A glutamate on one of the target's helices stands out at this site: it is charged, yet it lies against aromatic rings of the starting nanobody. The target is a DUF1161 domain-containing protein from Solimonas. Every structure and outcome here comes from computation, and none from measurement.

Target: MRHILLGTVLATMATPALPAKACEELGAEISAKIEAKGIRGYSLRLVPAAQVGDQTVVGSCESGAMKLVYRRQ

Starting nanobody: QVQLQESGGGLVQAGGSLRLSCAASGSISRILAMGWYRQAPGKQRELLASITSGGSTKYADSVKDRFTISRDNAKNTVYLQINSLKPEDTAVYYCNSHILRGNGDINSYWGQGTQVTVSS

This is the structural model for those sequences.
């Protein structure tokens, strides 16, 4: 009788892509401007340009491929 | 949950120095930037200095000769060295951070502030 070895499939977990350094610096710069105006209760998000829809764009990076969108919380 | 805790404030004579610290703790994916602000009674909160994850620094013109921002990424801590203090530097000093969350949001967080009082 031959033993059947069940191989363990190592599931590779895709880690979320971190924003590029230029987009991180854009995010920090835009956030600082918003904070200087005293605005609170917001968040920013980096999204691909095709996924912006009707969201409010406050910045652009990656030669326009990524947009920084503004959301009130 | 993210918390920022300032420390290092106090009473100091004019011409003196303090080192302020701000430690970030909690559910932190990535700190994108940290900064220091101050607010004196009856005045608007003003940005003093900021530092990004890439090490870029910015300073308000009024303080750039006297204040130095630095960070320790291993401790999620930012420092503000404040030298040659003047009575007009008397204020509550606040730490701010912009943190990337696991859901892709970049959120702003504030500490409760630390008092700096400069006597003449």
């Amino acid at each position: 009788m031959r033993h059947i070895l069940l191989g363990t499939v190592l599931a590779t977990m895709a880690t979320p892509a971190l924003p590029a350094k230029a987009c991180e610096e854009l995010g920090a710069e835009i956030s600082a401007k918003i904070e200087a105006k005293g605005i609170r209760g917001y968040s920013l998000r980096l999204v691909p340009a095709a996924q912006v829809g009707d969201q409010t764009v406050v910045g652009s990076c990656e030669s326009g491929a990524m947009k920084l969108v503004y959301r009130r919380q | 949950q993210v918390q920022l805790q300032e420390s290092g404030g106090g009473l100091v004579q004019a011409g003196g120095s303090l080192r302020l610290s701000c430690a970030a703790s909690g559910s932190i994916s990535r700190i994108l930037a940290m900064g220091w602000y101050r607010q004196a009674p009856g005045k608007q909160r003003e940005l003093l200095a900021s530092i990004t994850s890439g090490g870029s620094t910015k300073y308000a013109d009024s303080v750039k000769d006297r204040f130095t921002i630095s960070r320790d990424n291993a401790k999620n801590t930012v420092y503000l060295q404040i030298n040659s203090l003047k009575p007009e530097d008397t204020a509550v000093y606040y730490c701010n951070s912009h943190i990337l969350r696991g859901n892709g949001d970049i959120n702003s967080y504030w500490g409760q502030g630390t008092q700096v009082t400069v006597s003449s």

Numbering runs sequentially along each chain, not by an antibody scheme. That glutamate, target E35, meets binder Y37, H98, S108 and W110. CDR1 and CDR2 face the target's acidic E24, E25 and E29, while CDR3 runs along the target strand carrying L44, R45 and L46. Swaps are always in the binder, and each design is made from the best so far, the parent sequence.

Q: What follows from L100P+D105N+I106V? In CDR3, L100 rests on target P19, D105 forms salt bridges with target R45 and R71, and I106 packs against target L44 and pairs with its backbone.

A: The design scores below the parent sequence and has no reliable pose. With the swaps made together, none can be singled out.

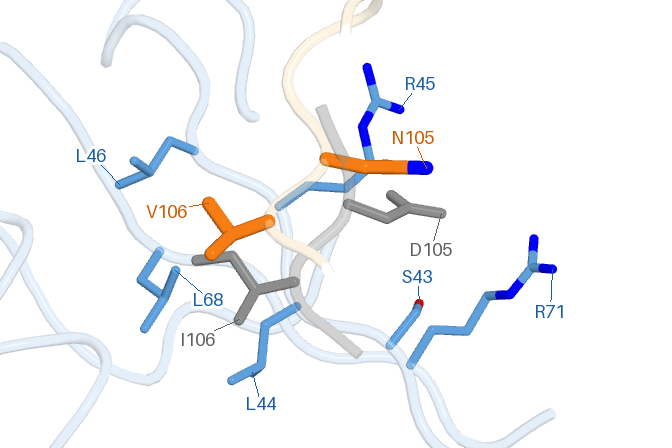
I106V and D105N near target L44, R45 and R71, with old side chains gray, new ones orange and target residues blue. These views use one predicted model apiece and draw its polar contacts as dashes; a bond that most other predictions lack is treated as absent in the text.

Q: How about A33V+L100I+N107S? A33 grazes target A28, L100 lies on target P19, and N107 skims target Y42, S43 and Q73.

A: Predicted binding is essentially unchanged, so the parent sequence stays. V33 settles against target A28 and binder I106 reaches target L46, but I100 leaves P19 and S107 has no lasting partner. Gains and losses may cancel.

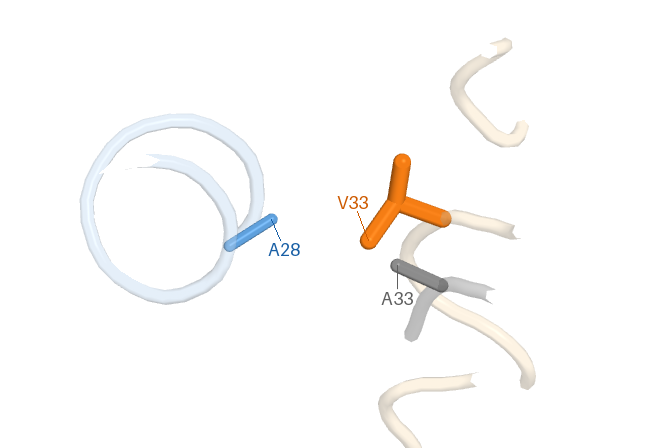
A33V beside target A28.

Q: What does R30K+N103D do? R30 in CDR1 touches target L18 and salt-bridges target E24, while N103 has a backbone hydrogen bond to target R45.

A: It scores level with the parent sequence. K30 only brushes E24, suggesting that this bridge is dispensable, and D103 keeps the backbone bond.

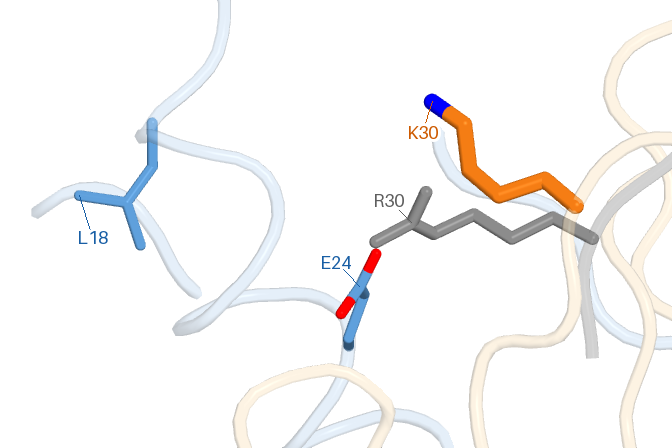
R30K with target L18 and E24.

Q: And N107S+S108D? N107 has only glancing contacts, while S108 hydrogen-bonds to target E35 and leans on target Y42.

A: Predicted binding is sharply reduced, and the binder cannot be placed with confidence. N107S appeared earlier in a neutral design, so suspicion falls on D108, whose negative charge would sit beside that of E35.

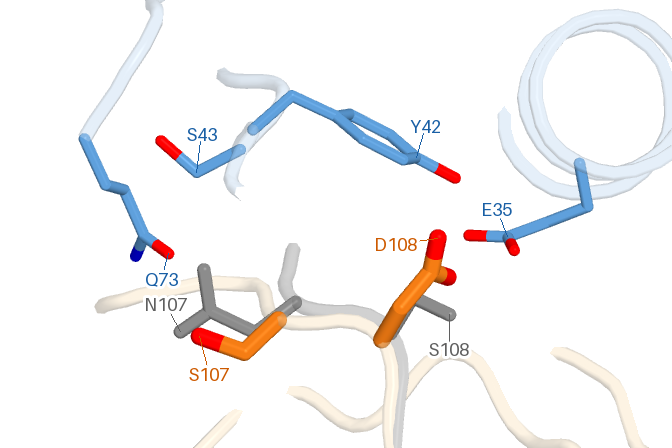
S108D and N107S, laid onto the earlier design's pose, near target E35 and Y42.

Q: What if that serine, next to target E35 and Y42, changes alone through S108L?

A: The swap is expected neither to help nor to hurt. L108 packs against E35 and binder G104 pairs with the backbone of target L46, but binder W110 loses its hydrogen bond to E35. The serine hydroxyl appears optional.

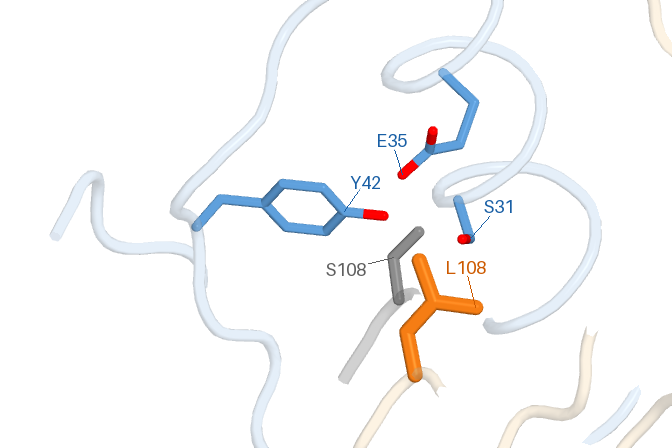
S108L among target S31, E35 and Y42.

Q: Where does R30T+S56T+D105P land? R30 bridges to target E24, S56 hydrogen-bonds to target E25, and D105 bridges to target R45 and R71.

A: It scores below the parent sequence, with an uncertain pose. Proline might distort the backbone beside the target strand, though this design does not isolate it.

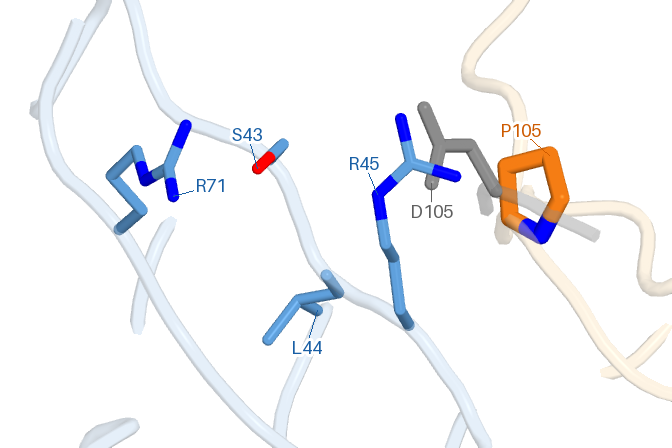
D105P near target S43, R45 and R71.

Q: What comes of I106V+S108D, changing the residues that meet target L44 and E35, respectively?

A: The pair is expected to hurt badly, and no dependable pose emerges. Both designs with D108 fall steeply, which fits repulsion by E35, although the shorter V106 may contribute.

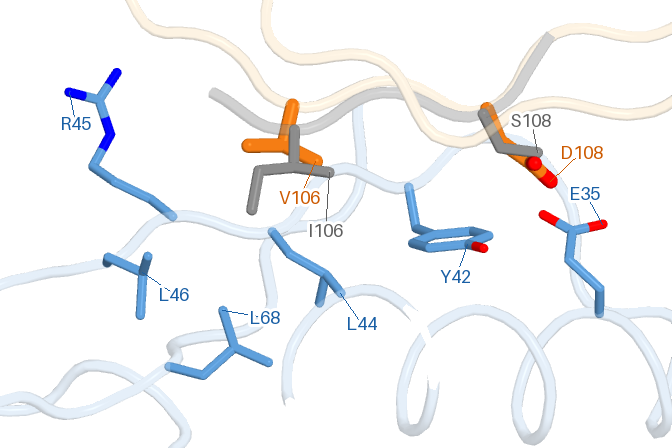
I106V and S108D, laid onto the earlier design's pose, near target E35, L44 and L46.

Q: How does H98N+D105I fare? H98 lies against target S31 and E35, and D105 touches target S43 besides bridging to R45 and R71.

A: Predicted binding is improved, and this becomes the parent sequence. N98 merely grazes S31, and I105 lies along target R45. Binder G104 gains a backbone bond with target L46, and binder I106 shifts its packing from target L44 to L46. Isoleucine favors extended backbones and may suit strand pairing better than aspartate, but either swap could be responsible.

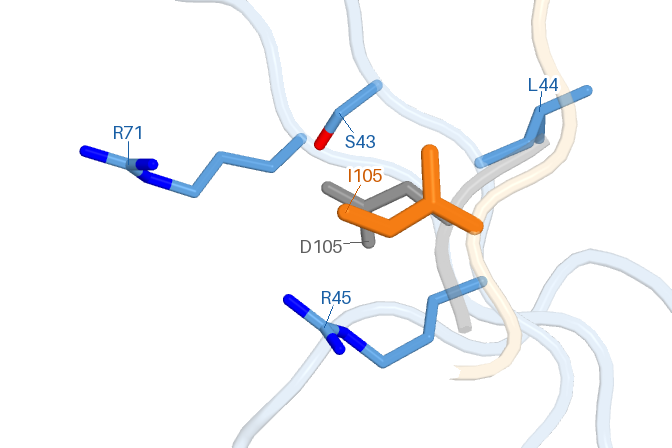
D105I beside target S43, R45 and R71.

Q: What happens with L32H, at a CDR1 leucine resting on target E24?

A: Predicted binding is reduced. H32 still touches E24, but binder A33 and K58 lose their packing against target A28 and E29. A flat, polar ring may seat less well on the helix.

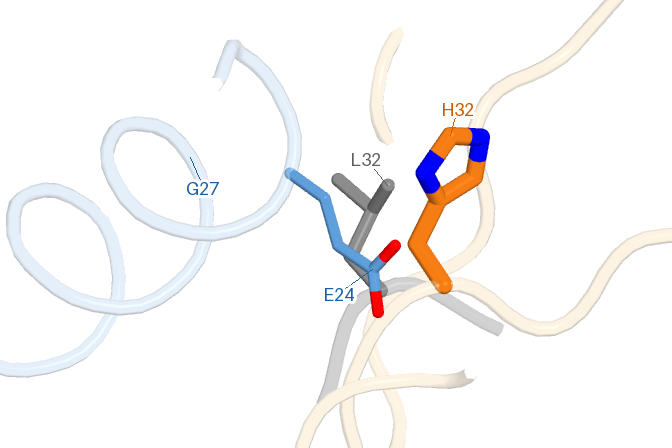
L32H with target E24 and G27.

Q: What about I106E? The isoleucine pairs with the backbone of target L44 and presses against target L46.

A: The design scores far below the parent sequence and yields no trustworthy pose. A carboxylate among leucines would probably shed water without finding a compensating partner.

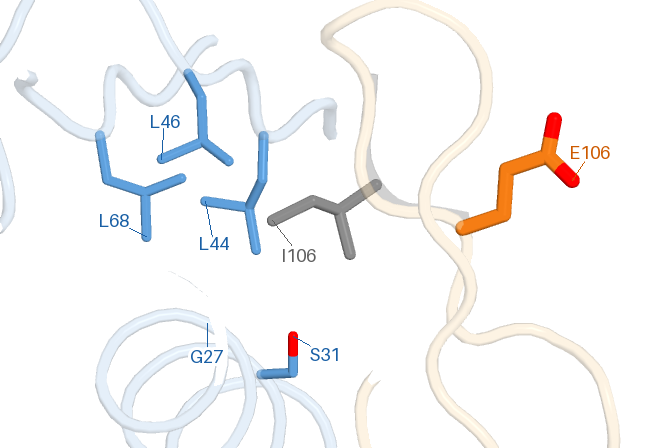
I106E amid target L44, L46 and L68.

Q: What does G104I change, where glycine bonds backbone to backbone with target L46?

A: The swap is expected to hurt. I104 keeps that bond and packs against target R45, but binder N103 and I105 both lose their hold on that arginine. The added bulk seems to displace its neighbors.

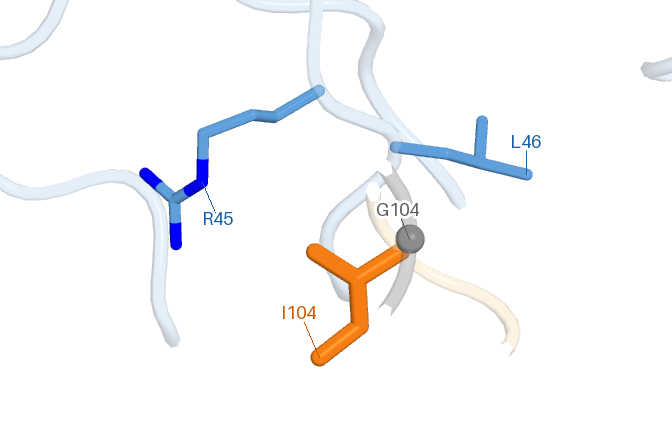
G104I beside target R45 and L46.

Q: How does N103L+I105N+S108G compare? N103 and I105 engage target R45, and S108 hydrogen-bonds to target E35.

A: Predicted binding is greatly reduced, leaving the placement unresolved. Losing isoleucine's packing and adding a flexible glycine could both loosen CDR3, but the effects cannot be separated.

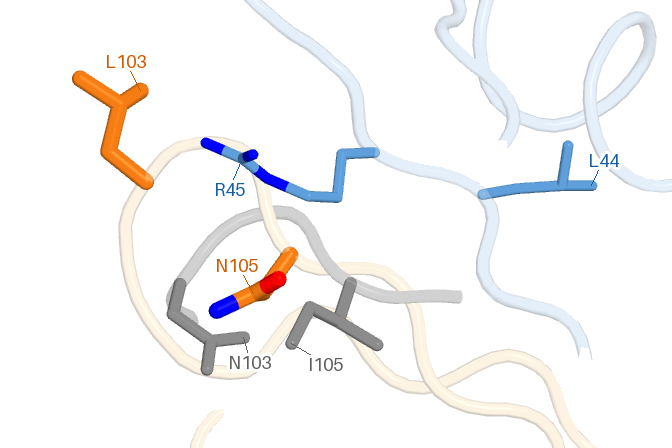
I105N and N103L near target L44 and R45.

Q: And L32I, which exchanges the leucine on target E24 for its isomer?

A: It scores far above the parent sequence and takes its place. I32 still lies on E24, binder S108 gains packing against target E35, and binder A33 eases off target A28. These small shifts do not explain so large a gain, though branching nearer the backbone may fit the helix better.

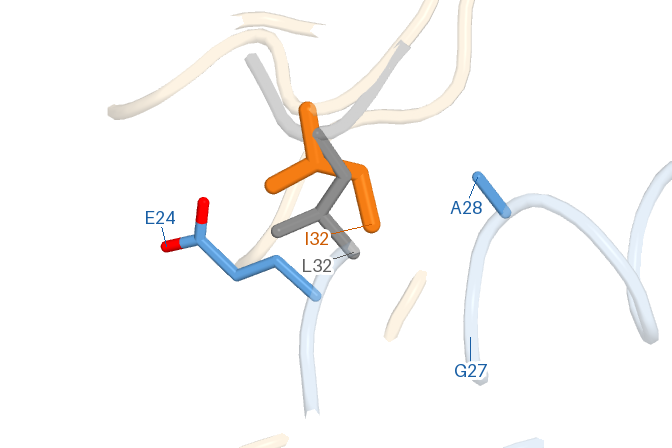
L32I against target E24, G27 and A28.

Q: What does N103D do alone, at the residue with a backbone bond to target R45?

A: Predicted binding is about the same, and the swap is not kept. The bond persists, and a negative charge near the arginine seems to add little.

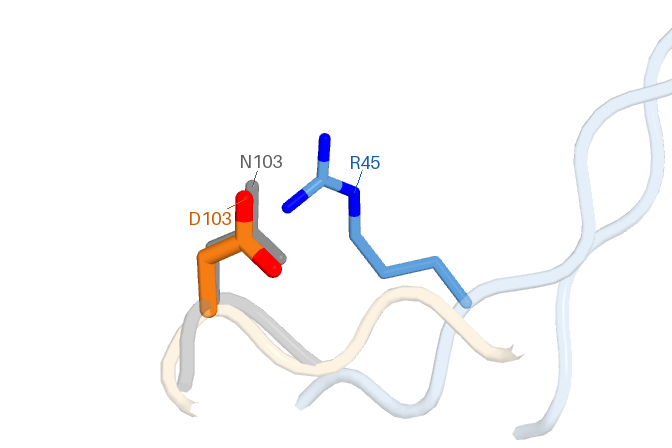
N103D beside target R45.

Q: What of R30K+S56T+R101F? R30 bridges to target E24, S56 now just brushes target E25, and R101 has no consistent target contact.

A: The design scores on a par with the parent sequence, which stays. K30 retains the bridge, T56 hydrogen-bonds to E25, and binder I32 reaches target G27. F101 finds no steady partner, which may be why so different a residue is tolerated.

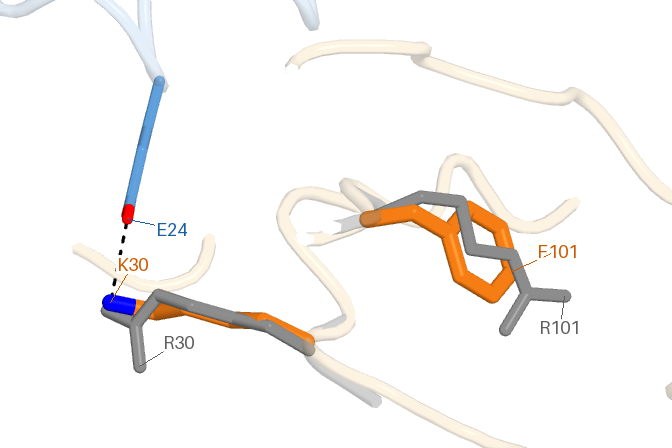
R30K and R101F, shown with target E24.

Q: Where does A33G+G54A+S56T lead? The old residues lightly touch target A28, K21 and E25, respectively.

A: The combination is expected to help and becomes the parent sequence. T56 hydrogen-bonds to E25, while G33 and A54 make only faint contact. Binder I32 spreads onto target G27 and A28, and binder Y37 bonds to the backbone of target A32. Removing the methyl at binder position 33 may let the helix settle closer, though that swap is not isolated.

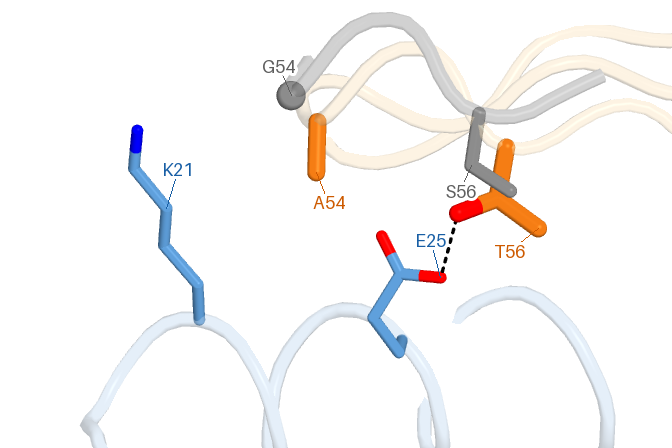
S56T and G54A near target K21 and E25.

Q: What happens on reversing one of those swaps with A54G, where alanine skims target K21 and E25?

A: Predicted binding is effectively unchanged, so A54 stays. G54 has no stable contact, suggesting that the preceding gain owes more to A33G, S56T or both.

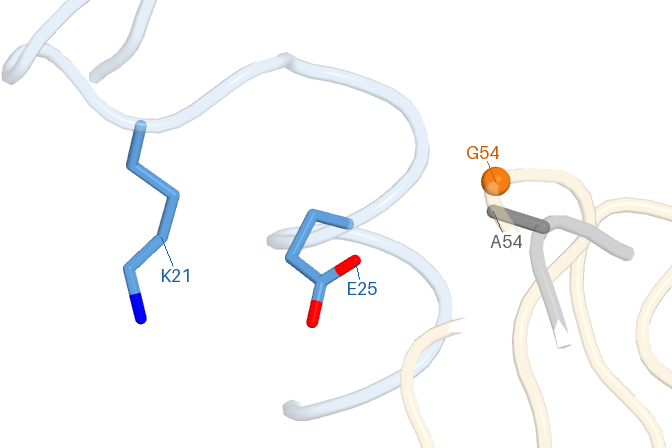
A54G near target K21 and E25.

The best design carries L32I+A33G+G54A+S56T+H98N+D105I. It scores far above the start, with a confidently predicted interface.

Final sequence: QVQLQESGGGLVQAGGSLRLSCAASGSISRIIGMGWYRQAPGKQRELLASITSAGTTKYADSVKDRFTISRDNAKNTVYLQINSLKPEDTAVYYCNSNILRGNGIINSYWGQGTQVTVSS

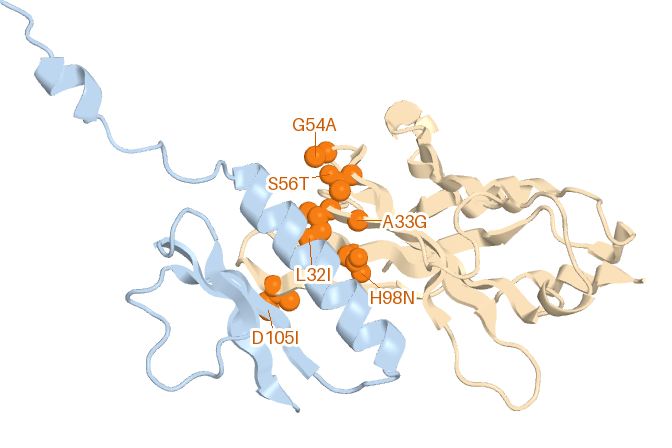
The final complex, target pale blue and binder pale orange, with side chains that differ from the start as orange spheres.

Along the target strand, the predictions favor a CDR3 that pairs through its backbone and adds nonpolar packing: glycine at binder position 104, isoleucine at 105 against target R45, and isoleucine at 106 against target L44 and L46. The starting salt bridges to the target's arginines appear unnecessary.

On the helix, they favor isoleucine at binder position 32, the clearest single gain, possibly helped by glycine at 33. Polar binder residues meet the target's acids, with R30 and S53 at E24, T52 and T56 at E25, and K58 at E29. Target E35 is best surrounded by binder Y37, W110 and an uncharged residue at 108, such as serine or leucine.

In the binder, the predictions argue against glutamate at 106, bulk at 104, histidine at 32 and, on the evidence of combined swaps, aspartate at 108.